# Side-chain changes in a minibinder against a PBP domain-containing protein

The target is a PBP domain-containing protein from a BD1-7 clade bacterium.

Target sequence: MQWIKVISLSLIVGLSMIPSAYANVVVVTHPDNKNMVDLVEIRRMFLGKTKTWDDGSKVQPADLDAGQPGRDTFLKQVVRKSESSLNSYWARMLFSSKGKPPRQFVSPMAMQEWLIKTPGAIGYVDQADLNPSVKVLLVLE

Starting binder sequence: QNNRSFMEFLEAVAEELKKFGVTEKEREKLAELLLERLDSTPDRNYEELFEWMVKQMEEFKKKKSKSFQQ

Predicted structure:
Amino acid sequence: MQWIKVISLSLIVGLSMIPSAYANVVVVTHPDNKNMVDLVEIRRMFLGKTKTWDDGSKVQPADLDAGQPGRDTFLKQVVRKSESSLNSYWARMLFSSKGKPPRQFVSPMAMQEWLIKTPGAIGYVDQADLNPSVKVLLVLE
Amino acid sequence: QNNRSFMEFLEAVAEELKKFGVTEKEREKLAELLLERLDSTPDRNYEELFEWMVKQMEEFKKKKSKSFQQ
Repeated sequence: MQWIKVISLSLIVGLSMIPSAYANVVVVTHPDNKNMVDLVEIRRMFLGKTKTWDDGSKVQPADLDAGQPGRDTFLKQVVRKSESSLNSYWARMLFSSKGKPPRQFVSPMAMQEWLIKTPGAIGYVDQADLNPSVKVLLVLE
Repeated sequence: QNNRSFMEFLEAVAEELKKFGVTEKEREKLAELLLERLDSTPDRNYEELFEWMVKQMEEFKKKKSKSFQQ
């Protein structure tokens, strides 16, 4: 009788202490995009500094709304700017007509539905949200 | 507030700037004024902030008019 109660209590505590699975953020693009890029070029695309792929097609960067899975990781590892620094950057770029921030999406699902329809698009998602119809360019560590 | 609302606000201000014929130096100063205002004001009412930005643009225009008259 007591052994059953102890086992049940241990199971409940064990389940409640399981951390969320580590999920990598993946950089994704339109399924027909044959271009290859590294982190340096991806960062430049998301900062509006690179506007064309090597094949000459237009880069169309996509971002997620604040709080969406994977966004904090992407900003930290790829953009490498604080939120306030990024706000400063886009204020100056927009006011000087030197570029526009990435198009923003409410969810990974909405972004990837757009990516599939948009040649030259580039975005990112938490790997757990990956749509099998988009192409993975890079897995962030 | 979400980062989409902030980016929409910035785009609206940038579109309005086209109407005022401001120089690149004036655009840089306006960006600095906005960022300073955002640092000093914890509540973000983008309608009030937009109107405040328009007033800053009008002040630059007003200073130009006084300079040419003198």

All structures and effects described here are computed predictions, unverified by measurement.

## Step 1: asparagine 3 to proline

Changing the binder's asparagine 3 to proline is flagged as possibly neutral for predicted affinity. Asn3, in the N-terminal loop, lies against target Asp65 and Ala66 and hydrogen-bonds to the Ala66 backbone. Proline keeps none of these contacts, suggesting they are dispensable. The starting design remains the baseline, the best design so far.

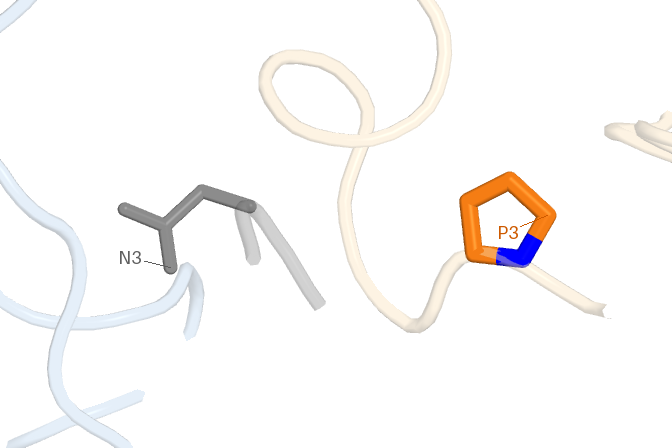
Asparagine 3 to proline, with the old binder overlaid on the new pose, the old side chain gray, the new one orange and no target residue (otherwise blue) near enough to draw. In every panel, a dashed line is a polar contact in that particular model; only those that persist from model to model count as bonds in the text.

## Step 2: leucine 10 to isoleucine

Introduced into the baseline, leucine 10 to isoleucine produces a predicted loss in binding. Leu10, in helix 1, nestles against target Trp90, Ala91, Leu94 and Phe95, whereas the variant has no reliable placement. Isoleucine is similarly hydrophobic but branches nearer the backbone, so shape probably matters here. Leucine stays.

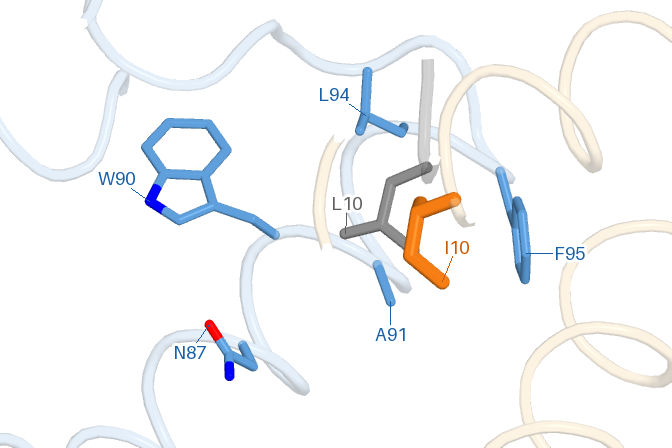
Leucine 10 to isoleucine beside target Asn87, Trp90, Ala91, Leu94 and Phe95.

## Step 3: leucine 10 to glutamine, leucine 30 to isoleucine

After leucine 10 to glutamine and leucine 30 to isoleucine, the binder is expected to lose much affinity. Its position becomes uncertain. Glutamine brings a polar amide to a hydrophobic patch, but Leu30, which grazes target Phe95 from helix 2, may share responsibility. Both changes are dropped.

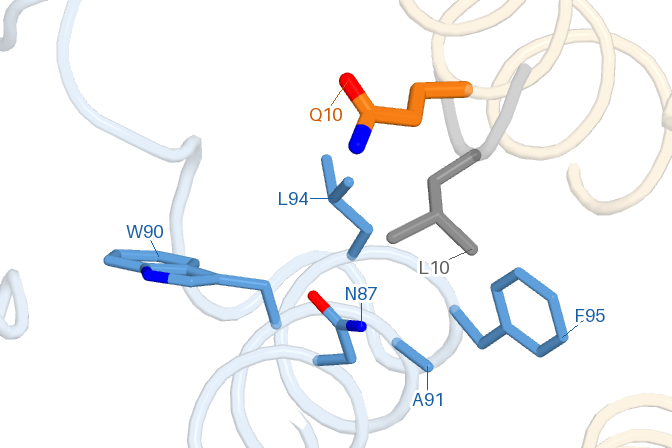
Leucine 10 to glutamine, overlaid on the earlier pose, with target Trp90, Leu94 and Phe95.

## Step 4: asparagine 3 to aspartate, arginine 27 to tyrosine

Asparagine 3 to aspartate with arginine 27 to tyrosine is flagged for a large predicted affinity loss. No dependable binding arrangement emerges. Aspartate could repel target Asp65, while tyrosine may not reproduce the hydrogen bond from Arg27, in helix 2, to the target's Phe95 backbone. The effects cannot be separated, and neither change is kept.

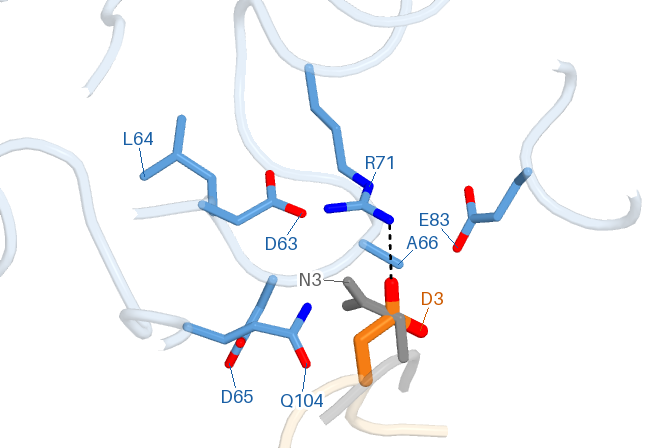
Asparagine 3 to aspartate near target Asp65, Ala66, Arg71 and Glu83.

## Step 5: leucine 30 to valine

On its own, leucine 30 to valine produces a large loss in modelled binding. The complex becomes uncertain, which Leu30's marginal contact with target Phe95 does not explain. Leucine may support the binder's own fold better than a β-branched residue does. The baseline stands.

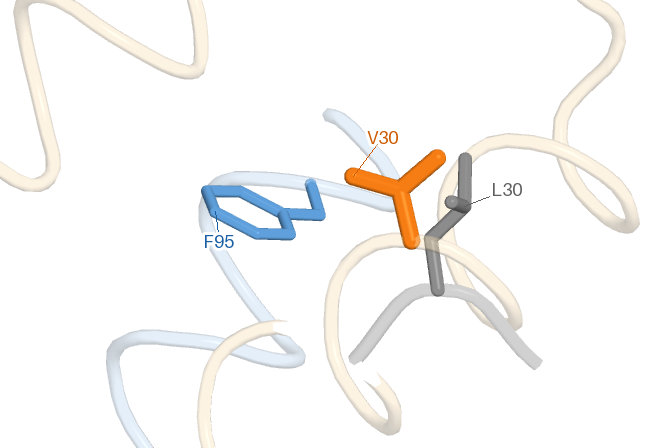
Leucine 30 to valine near target Phe95.

## Step 6: phenylalanine 6 to tyrosine, leucine 30 to isoleucine

After phenylalanine 6 to tyrosine and leucine 30 to isoleucine, predicted affinity falls sharply. Phe6, in helix 1, rests on target Asn87; the variant cannot be placed with confidence. Tyrosine's hydroxyl may fit poorly, but β-branching at position 30 could suffice as an explanation. Both are discarded.

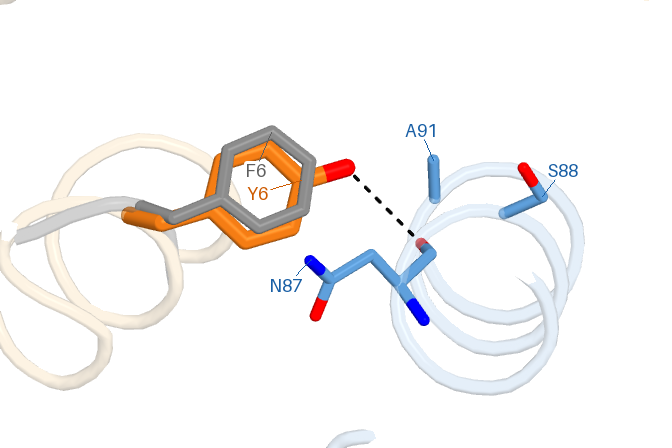
Phenylalanine 6 to tyrosine beside target Asn87, Ser88 and Ala91.

## Step 7: asparagine 3 to glutamine, methionine 7 to isoleucine

Asparagine 3 to glutamine with methionine 7 to isoleucine is flagged for a possible affinity loss in the model. Gln3 leaves target Asp65 and Ala66 to hydrogen-bond with Asn87. In helix 1, Ile7 retains methionine's contact with target Pro101 but loses Trp90. Binder Phe6, Leu10 and Leu17 also lose packing, which may outweigh gains such as a salt bridge from binder Glu32 to target Arg92. The pair is dropped.

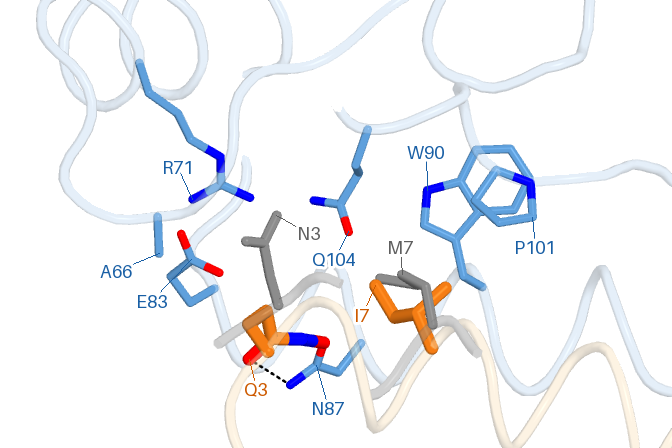
Asparagine 3 to glutamine and methionine 7 to isoleucine, with target Ala66, Asn87, Trp90 and Pro101.

## Step 8: alanine 31 to leucine, lysine 64 to serine

Introduced together, alanine 31 to leucine and lysine 64 to serine produce a predicted gain in binding. In helix 2, Leu31 keeps alanine's contacts with target Arg92 and Phe95 and also reaches Ala91, although binder Leu10 loses Phe95. Position 64, in helix 3, has no persistent target contact before or after. Fuller hydrophobic packing is a plausible cause, though neither change is tested alone. Both enter the baseline.

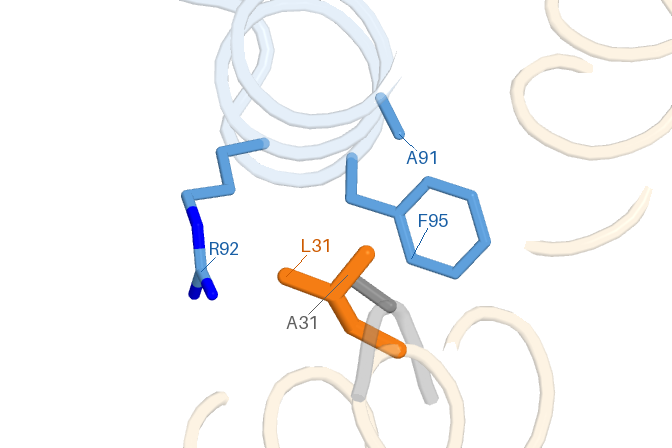
Alanine 31 to leucine beside target Ala91, Arg92 and Phe95.

## Step 9: arginine 27 to methionine

After arginine 27 to methionine, the binder is expected to show far lower affinity than the baseline. Methionine still touches target Phe95 but cannot donate arginine's hydrogen bond to its backbone. Arginine's polar, charged tip probably suits this end of the target helix, and a new hydrogen bond from binder Lys18 to target Ser97 does not appear to compensate. Arginine stays.

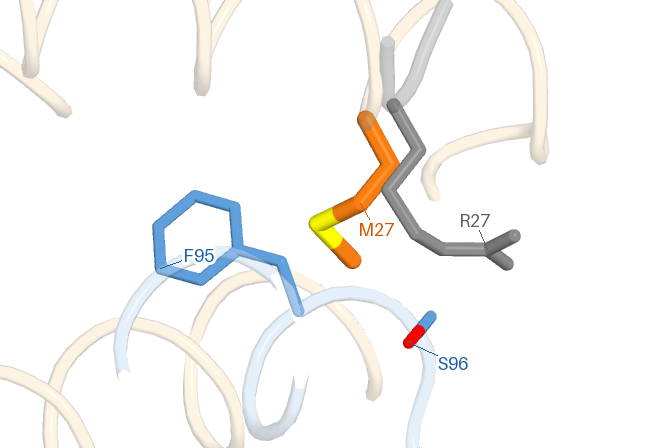
Arginine 27 to methionine beside target Phe95 and Ser96.

## Step 10: arginine 4 to asparagine, valine 13 to threonine

Arginine 4 to asparagine with valine 13 to threonine is flagged for a predicted affinity loss. The loop residue Arg4 forms a salt bridge with target Asp65, whereas the shorter, neutral asparagine only brushes Asp65 and Gln104. Thr13, in helix 1, still meets target Phe95 but brings a hydroxyl to that nonpolar contact. Either could be costly, despite a new salt bridge from binder Glu11 to target Lys100. Neither is retained.

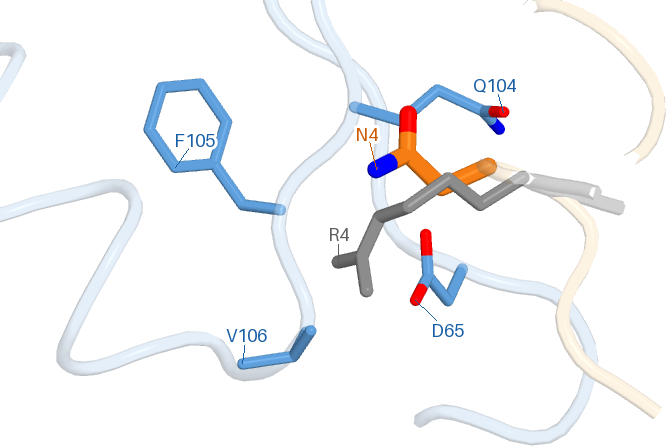
Arginine 4 to asparagine near target Asp65, Gln104, Phe105 and Val106.

## Step 11: phenylalanine 6 to asparagine, valine 13 to isoleucine

Introduced into the baseline, phenylalanine 6 to asparagine and valine 13 to isoleucine produce a large predicted loss in binding. The binder has no well-defined placement. Asparagine removes the ring that lies on target Asn87, and isoleucine may crowd target Phe95, but their contributions are unresolved. The baseline is unchanged.

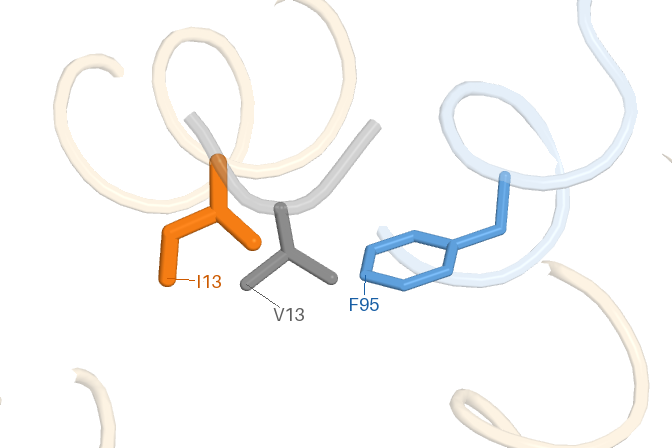
Valine 13 to isoleucine near target Phe95.

## Step 12: leucine 17 to tryptophan, leucine 30 to valine

After leucine 17 to tryptophan and leucine 30 to valine, computed affinity drops steeply. The complex is again uncertain. Tryptophan may be too bulky where Leu17, in helix 1, meets target Phe95, but Val30 alone gives a large loss in step 5, so this says little about position 17. Both are dropped.

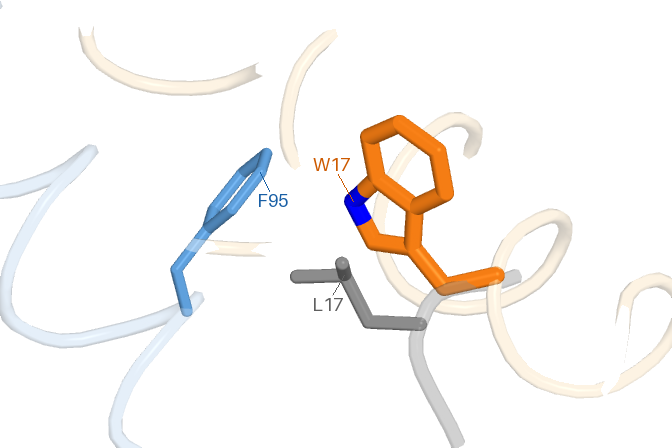
Leucine 17 to tryptophan near target Phe95.

## Step 13: leucine 35 to phenylalanine

Leucine 35 to phenylalanine is flagged for a predicted affinity gain. Leu35, in helix 2, touches target Ser88, while Phe35 also covers Ala91. These small residues probably leave room for a broad ring. Binder Leu10 regains target Phe95, and binder Glu28 forms a salt bridge with target Arg92. Phe35 joins the baseline.

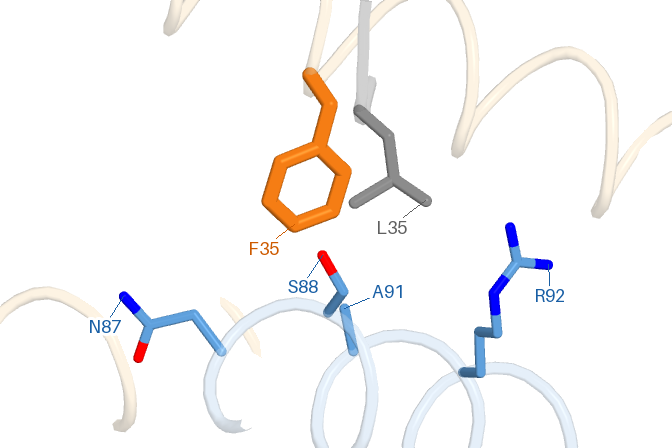
Leucine 35 to phenylalanine beside target Asn87, Ser88, Ala91 and Arg92.

## Step 14: serine 5 to threonine, methionine 7 to tyrosine

Added to the baseline, serine 5 to threonine and methionine 7 to tyrosine produce a gain in modelled binding. Ser5, in the loop, has no lasting target contact, whereas Thr5 hydrogen-bonds to target Gln104 as binder Asn3 stops doing so. Tyr7 keeps target Trp90 and Pro101 and trades Asn87 for Gln104. Binder Arg4 also reaches the target's Gln104 backbone and Val106. Together, the changes appear to anchor the N-terminal region on this target strand, and both are carried forward.

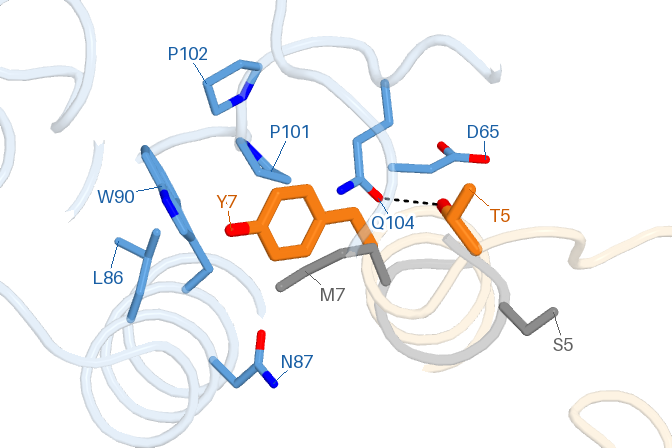
Serine 5 to threonine and methionine 7 to tyrosine, with target Asn87, Trp90, Pro101 and Gln104.

## Step 15: phenylalanine 9 to alanine, alanine 14 to valine

After phenylalanine 9 to alanine and alanine 14 to valine, the binder is expected to lose much affinity. Both sit in helix 1. Position 9 has no stable target contact either way, while Val14 meets target Phe95 instead of Leu94. The binder shifts, and its Thr5 loses the hydrogen bond to target Gln104. Lost internal support or crowding at position 14 could be responsible. Neither change is kept.

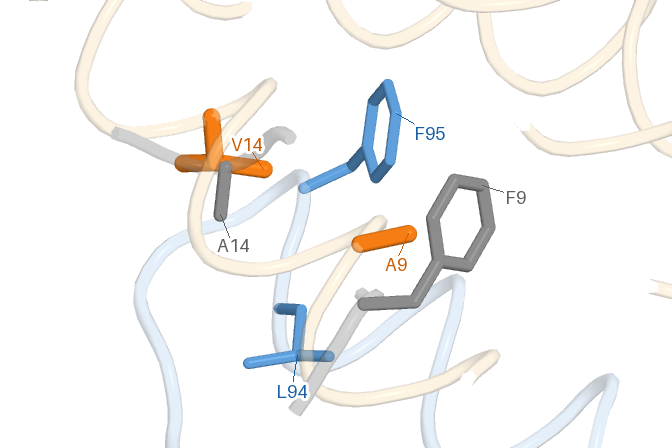
Phenylalanine 9 to alanine and alanine 14 to valine, with target Leu94 and Phe95.

## Step 16: asparagine 2 to arginine

Asparagine 2 to arginine is flagged as probably neutral for predicted affinity. Neither side chain engages the target consistently from this loop position. Binder Arg4 loses its contacts with the target's Gln104 backbone and Val106, suggesting these are secondary. The baseline stays.

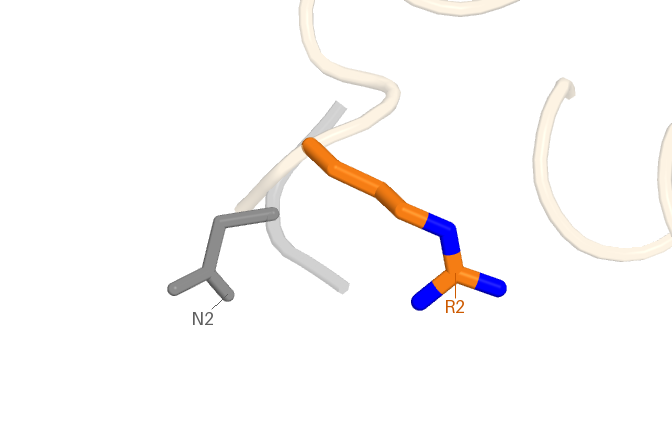
Asparagine 2 to arginine, with no target residue near enough to draw.

## The best design and what the target favors

The best design is the step 14 baseline, carrying Thr5, Tyr7, Leu31, Phe35 and Ser64. It is predicted to bind far better than the starting design, with a confidently modelled interface.

Final binder sequence: QNNRTFYEFLEAVAEELKKFGVTEKEREKLLELLFERLDSTPDRNYEELFEWMVKQMEEFKKKSSKSFQQ

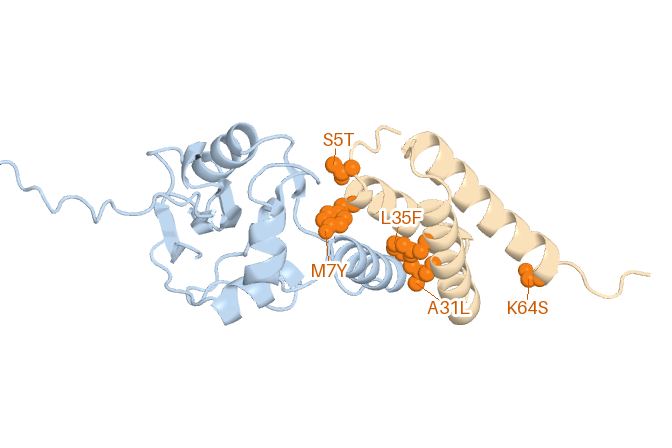
The final complex, with the target pale blue, the binder pale orange and side chains that differ from the start as orange spheres.

The predictions favor hydrophobic coverage of the target helix bearing Trp90, Ala91, Leu94 and Phe95. Binder Leu10 spans these residues, while Val13, Ala14, Leu17 and Met53 surround the Leu94 and Phe95 end. Leucine at binder position 31 and phenylalanine at 35 extend the coverage, and aromatic rings at 6 and 7 lie against target Asn87 and Trp90, respectively.

At the edges, the predictions favor polar partners: binder Arg4 for target Asp65, Thr5 for target Gln104 and Glu28 for target Arg92. Arginine is preferred at binder position 27, although in the final model it packs against target Phe95 and Ser96 without the earlier hydrogen bond.

Binder positions 2 and 3 each tolerate a substitution. The clearest changes to avoid are isoleucine at 10, valine at 30 and methionine at 27, each predicted to weaken binding on its own. Polar replacements at 6, 10 and 13 also appear unfavorable, though they are tested only alongside other changes.